The target is a DUF1905 domain-containing protein from Alphaproteobacteria, and the sequence used may be just one domain of it. The binding site combines its N-terminal segment, a short helical region and part of a strand farther along the chain.

Target sequence: MAFFPYAFEGAVVHHDLGGMIYTAIFLPDELAAELPFDGPRLRATGEVNDVAFAAAWQPSRGRWYMMLSKKLLRDAGLAVGDVAEVRFRIEPTDQVDAHPDIERALDADDALRRAWDALTPGKRRGWTHRVGSAKTAPTRLKRLVELTSALSGGPDPFARRSKA

The binder is an antibody Fv, numbered sequentially along each chain.

Starting design: VH: QVQLVQSGAEVKKPGSSVKVSCKASGGDTSVANISWVRQAPGQGLEWMGGIVGKSRTTNYAQKFQGRVTITADESTSTAYMELSSLRSEDTAVYYCARGMPFFRLSTGLLLLYLAIWGQGTTVTVSS VL: QSALTQPASVSASPGQSITISCTGTSSDVGRGSIRSWYQQHPGKAPKLLIFDVSKRPSGVSHRFSGSKSGNTASLTISGLQAEDEADYYCASEPKPGVHVFGTGTKVTVL

A model of the two together, with the target as the first chain:
């Protein structure tokens, strides 16, 4: 059985990130001070109201938050405004393969995560570059929406490359 | 999983000192929140002191103030407890334990529960 | 020194339920409230059984439950089994990382 040394109660909230609205839970600042943050995110596994999760703690304005996927919320019986019990451990860092905005979208939606994992490494690198090379936040959001649409069965912009 | 492995048993003479080590391994190997608890034969658990947070704040039970020193070395993931001026009454099993934080929203309190324990180190003080 | 008071021993037959009390002083309120229980089998290290009054760490049986009323905490073991024969300690944390243990209760399964 997995052991989860860190635990807290936290509120489920809406979190607006560059025009994308996610359901999230914030790490209490007092608990964050005990964690070994040494990079832009910290991967964790654990349980939210006894329902298993794997996700990442990510920074926002001096605080840390975790996305709650639609499946996790449904299985845990949680909605925005509810208080959840979170138990977790920090996982050894394997490097993040994707841009932080991509990881946040995948953490929020298990179906997107599965579709992303099913891509070839080359396609994952291509999307990571496309989203990460955007010079403005509106353009980055647009490319992120292209990705999430493609992962859900929508158009794949890499199939069309005639611009020059 | 994190495990705490302590140094081996010791036999000491009255008036001497003992230094017990506690090495964290597996998973999160931080030694920032370590307590030391002893148990004399047939007796209950007795908290001796601990080290808390990355600032390494130490607290000692009044009974041991002046005789106990608790330190931690993050580079080796090892905590230490040194007890000086040993007496026969110090014969006991000495445990290290790691405090695991829990934040309770309704009170705003961060609490540290002793969730992971070392196997114990027997210290025998006899002439 | 302000130890938390527990009965010295409790016994019952397999399948029965027992309750162990743990009583602090009037100053054991707020942060210093009794919030945790530890189980210790002979020759073994203690094990965290209950935290935050009534919560169980992963892997602890639902047969163990905790509650509190005023400055008295209670641990209940339902469906008593032979492996529950052990010593049980309540505890409080009056300052971060400072712990106070109860006097201990030996549970005997008849």
């Amino acid at each position: 059985m997995a052991f989860f040394p860190y635990a807290f109660e936290g509120a489920v909230v809406h979190h607006d990130l560059g025009g994308m609205i996610y359901t999230a839970i914030f790490l209490p600042d007092e608990l964050a001070a005990e964690l070994p943050f040494d990079g832009p995110r910290l991967r964790a596994t654990g349980e939210v109201n006894d329902v298993a999760f794997a996700a990442a703690w990510q920074p926002s304005r001096g605080r840390w938050y975790m996305m709650l996927s639609k499946k996790l919320l449904r299985d845990a019986g949680l909605a925005v405004g509810d208080v959840a019990e979170v138990r977790f451990r920090i996982e050894p860092t394997d490097q993040v393969d994707a841009h932080p905005d991509i990881e946040r979208a995948l953490d929020a939606d298990d179906a997107l995560r599965r579709a992303w994992d099913a891509l070839t490494p080359g396609k994952r690198r291509g999307w990571t570059h496309r989203v990460g090379s955007a010079k403005t936040a509106p353009t980055r959001l647009k490319r992120l929406v292209e990705l999430t649409s493609a992962l859900s069965g929508g158009p794949d912009p890499f199939a069309r490359r005639s611009k020059a | 999983q994190v495990q705490l492995v302590q140094s081996g048993a010791e036999v000491k003479k009255p008036g001497s000192s003992v230094k017990v080590s506690c090495k964290a391994s597996g998973g999160d190997t931080s030694v920032a929140n370590i307590s030391w608890v002893r148990q004399a034969p047939g007796q209950g658990l007795e908290w001796m002191g601990g080290i808390v947070g990355k600032s390494r704040t130490t607290n000692y039970a009044q009974k041991f103030q002046g005789r106990v020193t608790i330190t931690a070395d993050e580079s080796t993931s090892t905590a230490y407890m040194e007890l000086s001026s040993l007496r026969s009454e110090d014969t006991a099993v000495y445990y290290c334990a790691r405090g695991m934080p829990f934040f309770r929203l309704s009170t705003g309190l961060l609490l540290l529960y002793l969730a992971i324990w070392g196997q114990g180190t027997t210290v025998t003080v006899s002439s | 020194q302000s130890a938390l008071t527990q009965p010295a021993s409790v016994s019952a037959s397999p399948g029965q339920s027992i309750t162990i009390s743990c009583t602090g002083t009037s100053s054991d309120v707020g942060r210093g409230s009794i919030r945790s229980w530890y189980q210790q089998h002979p020759g073994k290290a203690p094990k965290l059984l209950i935290f935050d009054v009534s919560k169980r760490p992963s892997g602890v049986s639902h047969r163990f439950s905790g509650s509190k009323s005023g400055n008295t905490a209670s641990l209940t073991i339902s469906g008593l089994q032979a492996e529950d024969e052990a010593d049980y300690y309540c505890a409080s944390e009056p300052k971060p990382g400072v712990h106070v243990f109860g006097t201990g209760t030996k549970v005997t399964v008849l």

At the outset, CDR-H3 pairs its backbone with target Ala7 and Glu9 and reaches the helix at Glu30 and Leu31, while CDR-L2 lies near target Glu9, Glu85 and Arg87. Each candidate is compared with the parent, the best design so far. All structures and effects come from comparing computed models, not from measurement.

## Candidate 1

Heavy Gly53His with Phe103Leu is predicted to be severely damaging. In the parent, heavy Gly53 grazes target Glu34, while heavy Phe103 hydrogen-bonds through its backbone to target Ala7 and Glu9 and rests against Phe8, Pro28 and Glu30. The candidate has no reliable placement. Losing the aromatic ring or crowding the glycine site could be responsible.

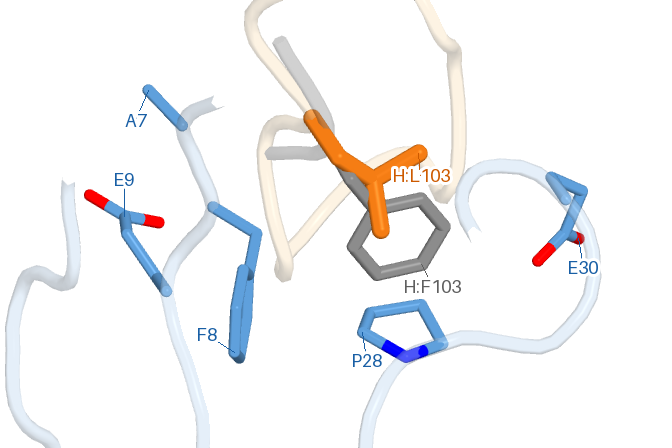
Heavy Phe103Leu beside target Ala7, Phe8, Glu9, Pro28 and Glu30, with the old side chain gray, the new one orange and the target blue. The close-ups each come from a single predicted structure, whose polar contacts are dashed; a bond that most other predictions lack is treated as absent in the text.

## Candidate 2

With heavy Phe102Pro and Phe103Pro, computed binding goes down sharply. Both phenylalanines lie along the target strand from Ala7 to Glu9. Proline has no amide hydrogen to donate and restricts the backbone, so it probably disrupts the strand pairing at heavy 103.

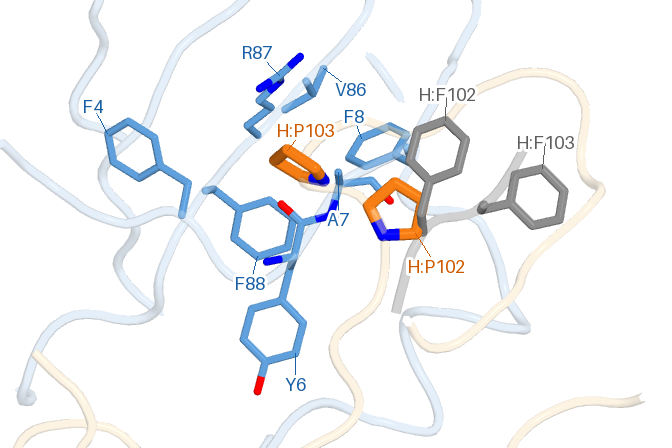
Heavy Phe102Pro and Phe103Pro, laid onto the parent's pose, near target Tyr6, Ala7, Phe8 and Arg87.

## Candidate 3

Heavy Asp28Ser with light Phe51Leu underperforms badly in silico. The aspartate, in CDR-H1, hydrogen-bonds to target Tyr6, and the framework phenylalanine leans on target Arg87. Smaller side chains may fall short of these partners, but the uncertain model cannot show which matters.

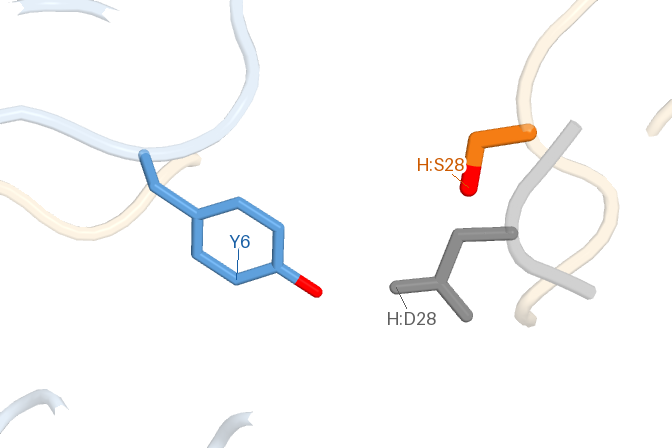
Heavy Asp28Ser beside target Tyr6.

## Candidate 4

Heavy Ala115Glu is predicted to be advantageous. The alanine in CDR-H3 touches target Phe3, whereas the glutamate makes no steady target contact. Phe3 instead trades heavy Gln1 for heavy Val2 and Met100, so the benefit may come indirectly from more hydrophobic surroundings for its ring. This candidate becomes the parent.

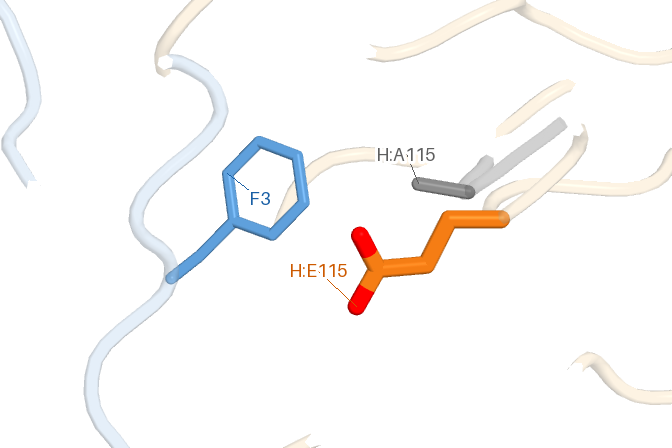
Heavy Ala115Glu beside target Phe3.

## Candidate 5

Heavy Leu110Ile is predicted to weaken binding greatly. The leucine sits against target Glu30 and Leu31, and its isomer yields no dependable complex. Isoleucine branches closer to the backbone, a shape that may fit poorly in this parent's CDR-H3.

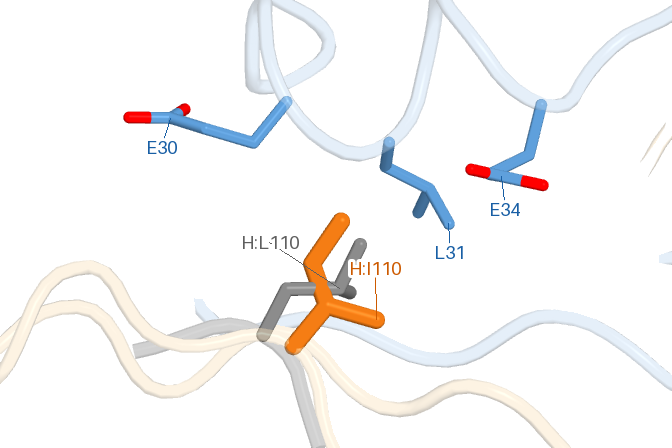
Heavy Leu110Ile near target Glu30, Leu31 and Glu34.

## Candidate 6

Heavy Phe102Asn with light Ser58Thr is predicted to be tolerated, with no clear gain. The asparagine keeps contact with target Ala7 but gives up Phe8 and Glu9, while the threonine settles against target Met1, which serine only brushes. Target Glu85 switches its salt bridge from light Lys55 to heavy Arg104. The ring at heavy 102 thus seems dispensable in this combination, but the parent stays.

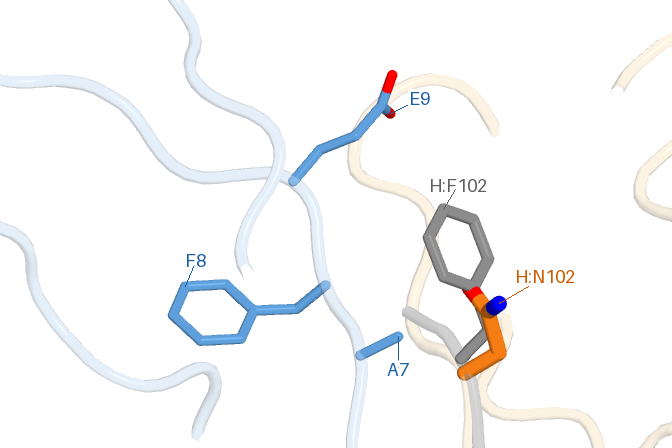
Heavy Phe102Asn beside target Ala7, Phe8 and Glu9.

## Candidate 7

Computed binding falls steeply with heavy Arg104Tyr and Gly108Asp. The first removes a salt bridge to target Glu9, and the second puts an acid near target Glu30. Both may be unfavorable on this acidic surface, though the loop could also simply need its glycine.

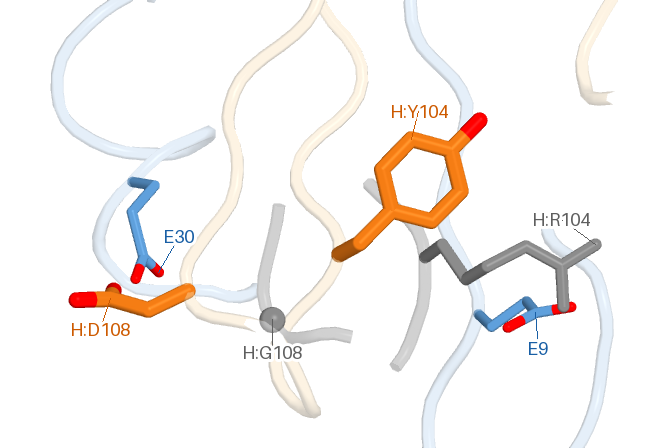
Heavy Arg104Tyr and Gly108Asp, laid onto the parent's pose, with target Glu9 and Glu30.

## Candidate 8

Heavy Lys54Arg leaves computed binding about level. Arginine preserves this CDR-H2 position's charge and its contact with target Glu34, but loses the hydrogen bond to the backbone of target Leu35. The salt bridge from heavy Arg104 to target Glu9 also disappears, so neither bond looks essential. The substitution is not kept.

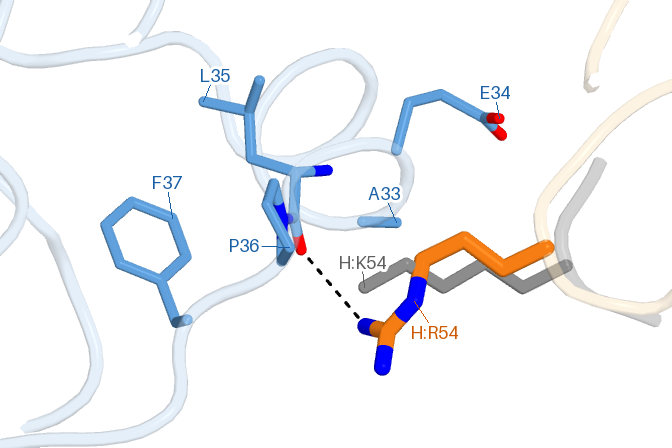
Heavy Lys54Arg near target Glu34, Leu35 and Pro36.

## Candidate 9

Light Ser58Glu is predicted to be highly damaging. The serine makes only glancing contact with target Met1 and Arg87. An acid might be expected to suit the arginine, yet no convincing complex emerges, and the contacts do not explain why.

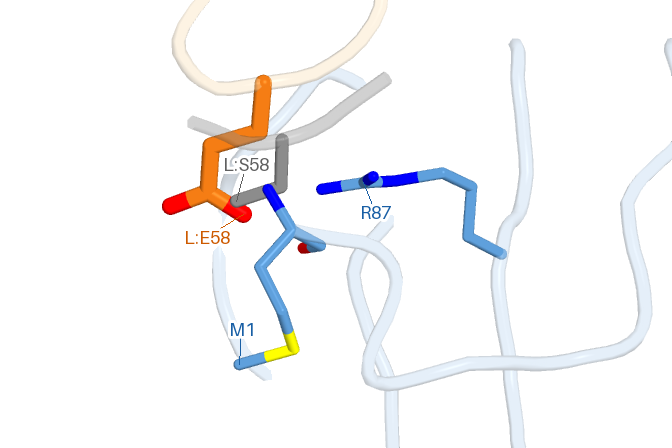
Light Ser58Glu near target Met1 and Arg87.

## Candidate 10

Heavy Gly108Lys underperforms by a wide margin in silico. The glycine just reaches target Glu30, so lysine offers a complementary charge, but the binder's position becomes uncertain. Since candidate 7 carries the opposite charge here and also fares poorly, glycine's small size or flexibility may be what counts.

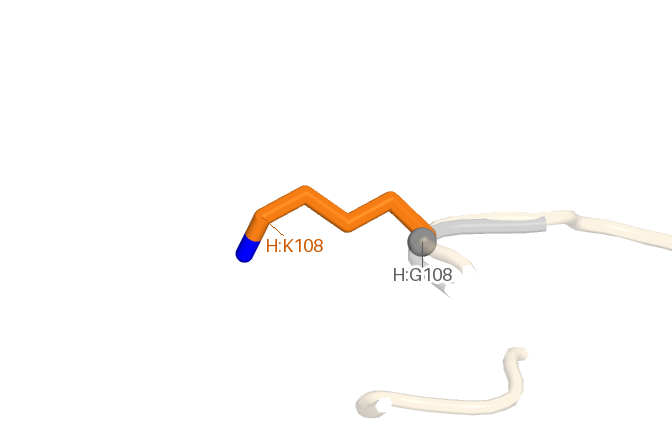
Heavy Gly108Lys, with no target residue close enough to be drawn.

## Candidate 11

Together, heavy Leu105Val and Leu110Gln are predicted to weaken binding severely. Heavy Leu105 forms a backbone hydrogen bond to target Glu9 and nestles against Gly10 and Val83, while heavy Leu110 covers target Glu30 and Leu31. Shortening one and making the other polar plausibly erodes hydrophobic packing, though their effects cannot be separated.

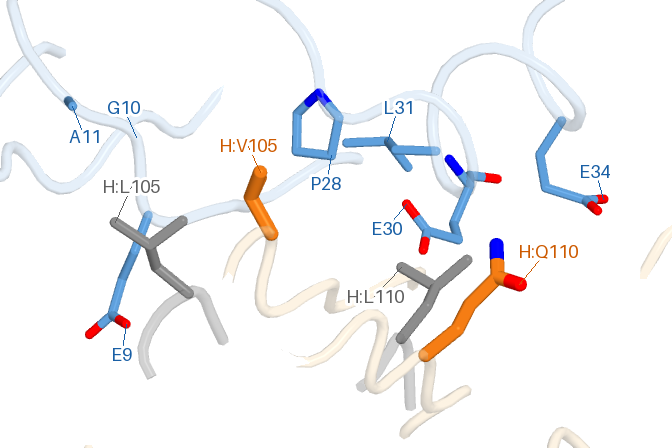
Heavy Leu105Val and Leu110Gln, laid onto the parent's pose, near target Glu9, Gly10, Glu30 and Leu31.

## Candidate 12

Heavy Arg98Phe with Leu105Thr sends computed binding far down. The arginine only skims target Pro5 and Tyr6, though it may support the base of CDR-H3. Threonine is shorter and more polar than leucine and may fit poorly against target Val83. Either substitution could account for the loss.

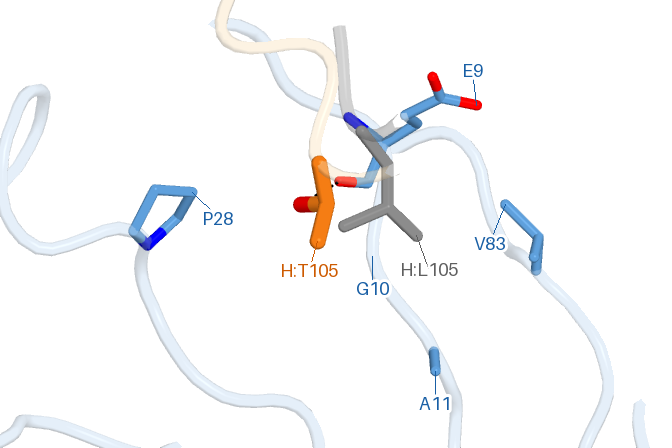
Heavy Leu105Thr near target Glu9, Gly10 and Val83.

## Candidate 13

Heavy Phe102Leu with Leu105Trp is predicted to be very damaging. The parent's residues contact the target from Ala7 to Gly10 and at Val83, and the variant finds no settled arrangement. Because heavy 102 accepts asparagine in candidate 6, the bulky tryptophan is the likelier cause. Heavy 105 may need a leucine-sized side chain, although it is never changed alone.

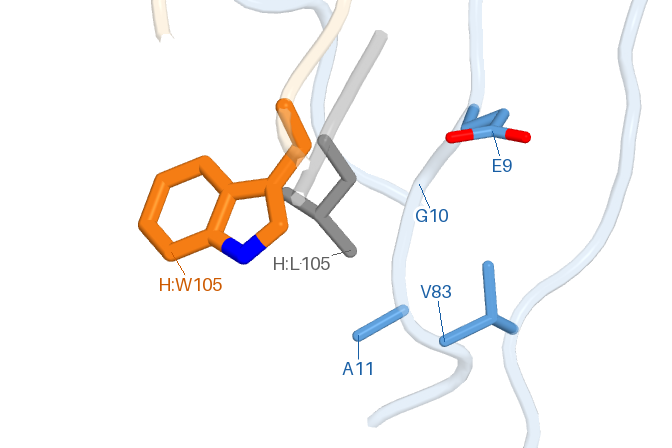
Heavy Leu105Trp, laid onto the parent's pose, near target Glu9, Gly10 and Val83.

## Candidate 14

Heavy Pro101Ile with Leu110Ile is predicted to strengthen binding greatly. Heavy Ile101 keeps proline's backbone hydrogen bond to target Ala7 and its contacts with Tyr6 and Leu31, then adds a backbone bond to Pro5 and packing against Glu34. Heavy Ile110 touches only target Glu30. Elsewhere, heavy Lys54 gains a backbone bond to target Glu34, and heavy Arg104 loses its salt bridge.

Candidate 5 has Leu110Ile alone on the same parent, so Pro101Ile makes the difference, probably by supplying the amide hydrogen that proline lacks and extending the strand pairing. Both substitutions pass into the new parent.

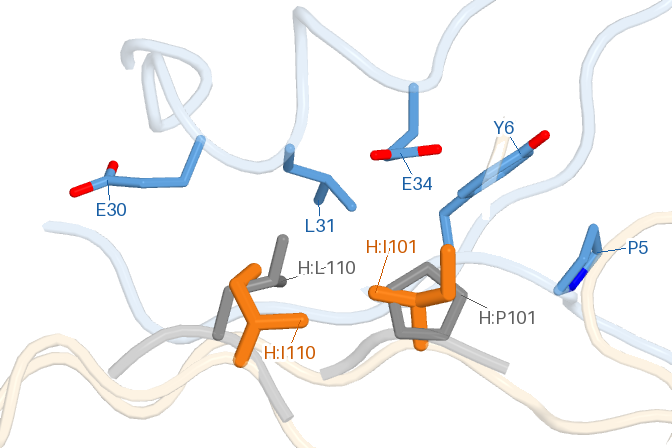
Heavy Pro101Ile and Leu110Ile with target Pro5, Tyr6, Glu30, Leu31 and Glu34.

## Candidate 15

Heavy Ile110Arg with light Pro57Trp falls far below the parent in silico. The isoleucine rests on target Glu30, and the proline is at the fringe of target Arg87. Arginine could in principle pair with the glutamate, but no credible complex results. Added bulk at either site may be the obstacle.

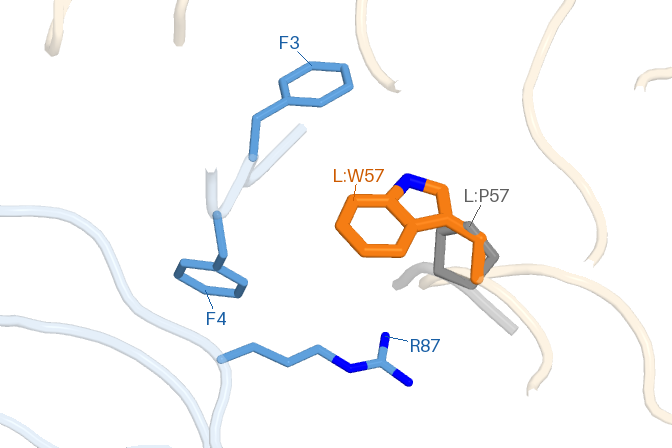
Light Pro57Trp near target Phe3, Phe4 and Arg87.

## Candidate 16

For heavy Arg104Trp with Ile116Ala, computed binding drops heavily. In this parent the arginine hardly meets target Glu9, so a lost salt bridge is an unlikely explanation. Alanine may leave target Phe3 without the isoleucine's support, or an aromatic residue at heavy 104, also present in candidate 7, may disturb the loop.

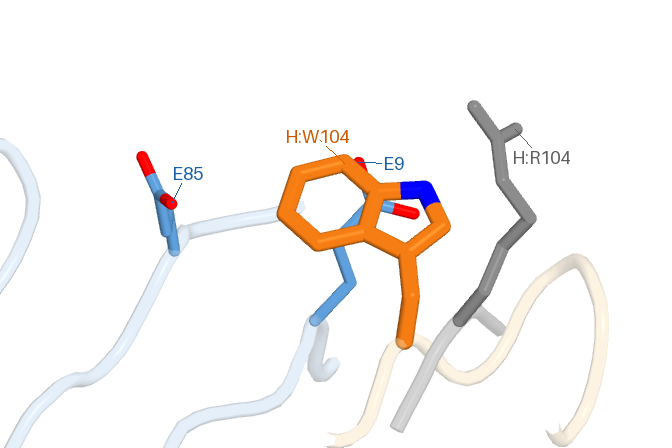
Heavy Arg104Trp near target Glu9 and Glu85.

## Candidate 17

Heavy Lys54Arg with Phe103Trp outperforms the parent in silico. Tryptophan retains the backbone bonds to target Ala7 and Glu9 and the packing on Phe8, Pro28 and Glu30, and adds a hydrogen bond to Glu30, which its indole NH is suited to donate. Arginine exchanges the hydrogen bond to target Leu35 for packing along Leu35 and Pro36. Its neutral showing in candidate 8 hints that tryptophan drives the gain, but that comparison uses a different parent. Both substitutions are kept.

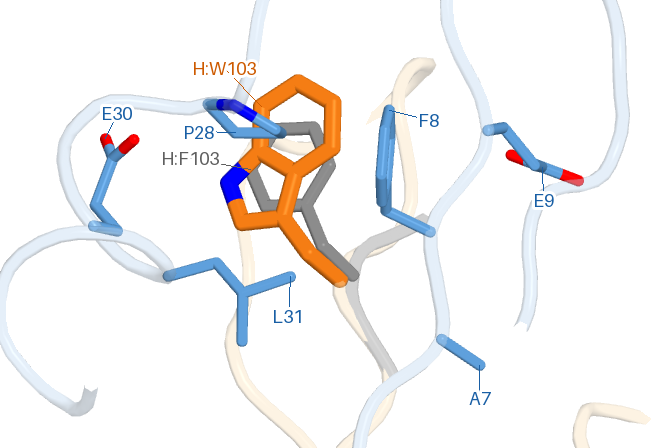
Heavy Phe103Trp with target Ala7, Phe8, Glu9, Pro28, Glu30 and Leu31.

## The resulting design

Candidate 17 is the best overall, with a confidently modelled interface and predicted binding far better than the start's. It carries heavy Lys54Arg, Pro101Ile, Phe103Trp, Leu110Ile and Ala115Glu.

Final design: VH: QVQLVQSGAEVKKPGSSVKVSCKASGGDTSVANISWVRQAPGQGLEWMGGIVGRSRTTNYAQKFQGRVTITADESTSTAYMELSSLRSEDTAVYYCARGMIFWRLSTGLILLYLEIWGQGTTVTVSS VL: QSALTQPASVSASPGQSITISCTGTSSDVGRGSIRSWYQQHPGKAPKLLIFDVSKRPSGVSHRFSGSKSGNTASLTISGLQAEDEADYYCASEPKPGVHVFGTGTKVTVL

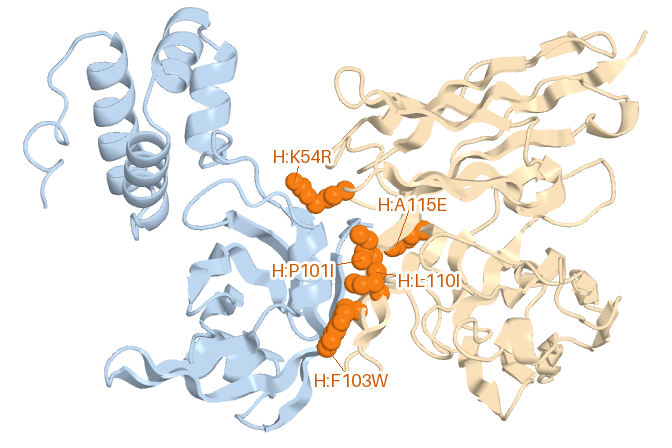
The final complex, with the target pale blue, the binder pale orange and the side chains that differ from the start as orange spheres.

## What the target wants

The predictions favor a CDR-H3 that pairs its backbone with target Pro5, Ala7 and Glu9. Heavy 101 does best with a hydrophobic residue that can donate a backbone hydrogen bond, and heavy 103 with a large aromatic, ideally one that also bonds to target Glu30. Heavy 102 appears more permissive.

Around this core, the models favor leucine at heavy 105 against target Val83, an aliphatic residue at heavy 110 against the helix, and hydrophobic support for target Phe3 from heavy Val2 and Ile116, with glutamate at heavy 115. Lysine or arginine suits heavy 54 near target Glu34, and light Lys55 complements target Glu9 and Glu85.

The predictions argue against proline in the paired segment, replacing heavy Gly108, glutamate at light 58, and isoleucine at heavy 110 while Pro101 remains. Aromatics at heavy 104 and replacements for heavy Leu105 also look risky, though that evidence comes only from paired substitutions.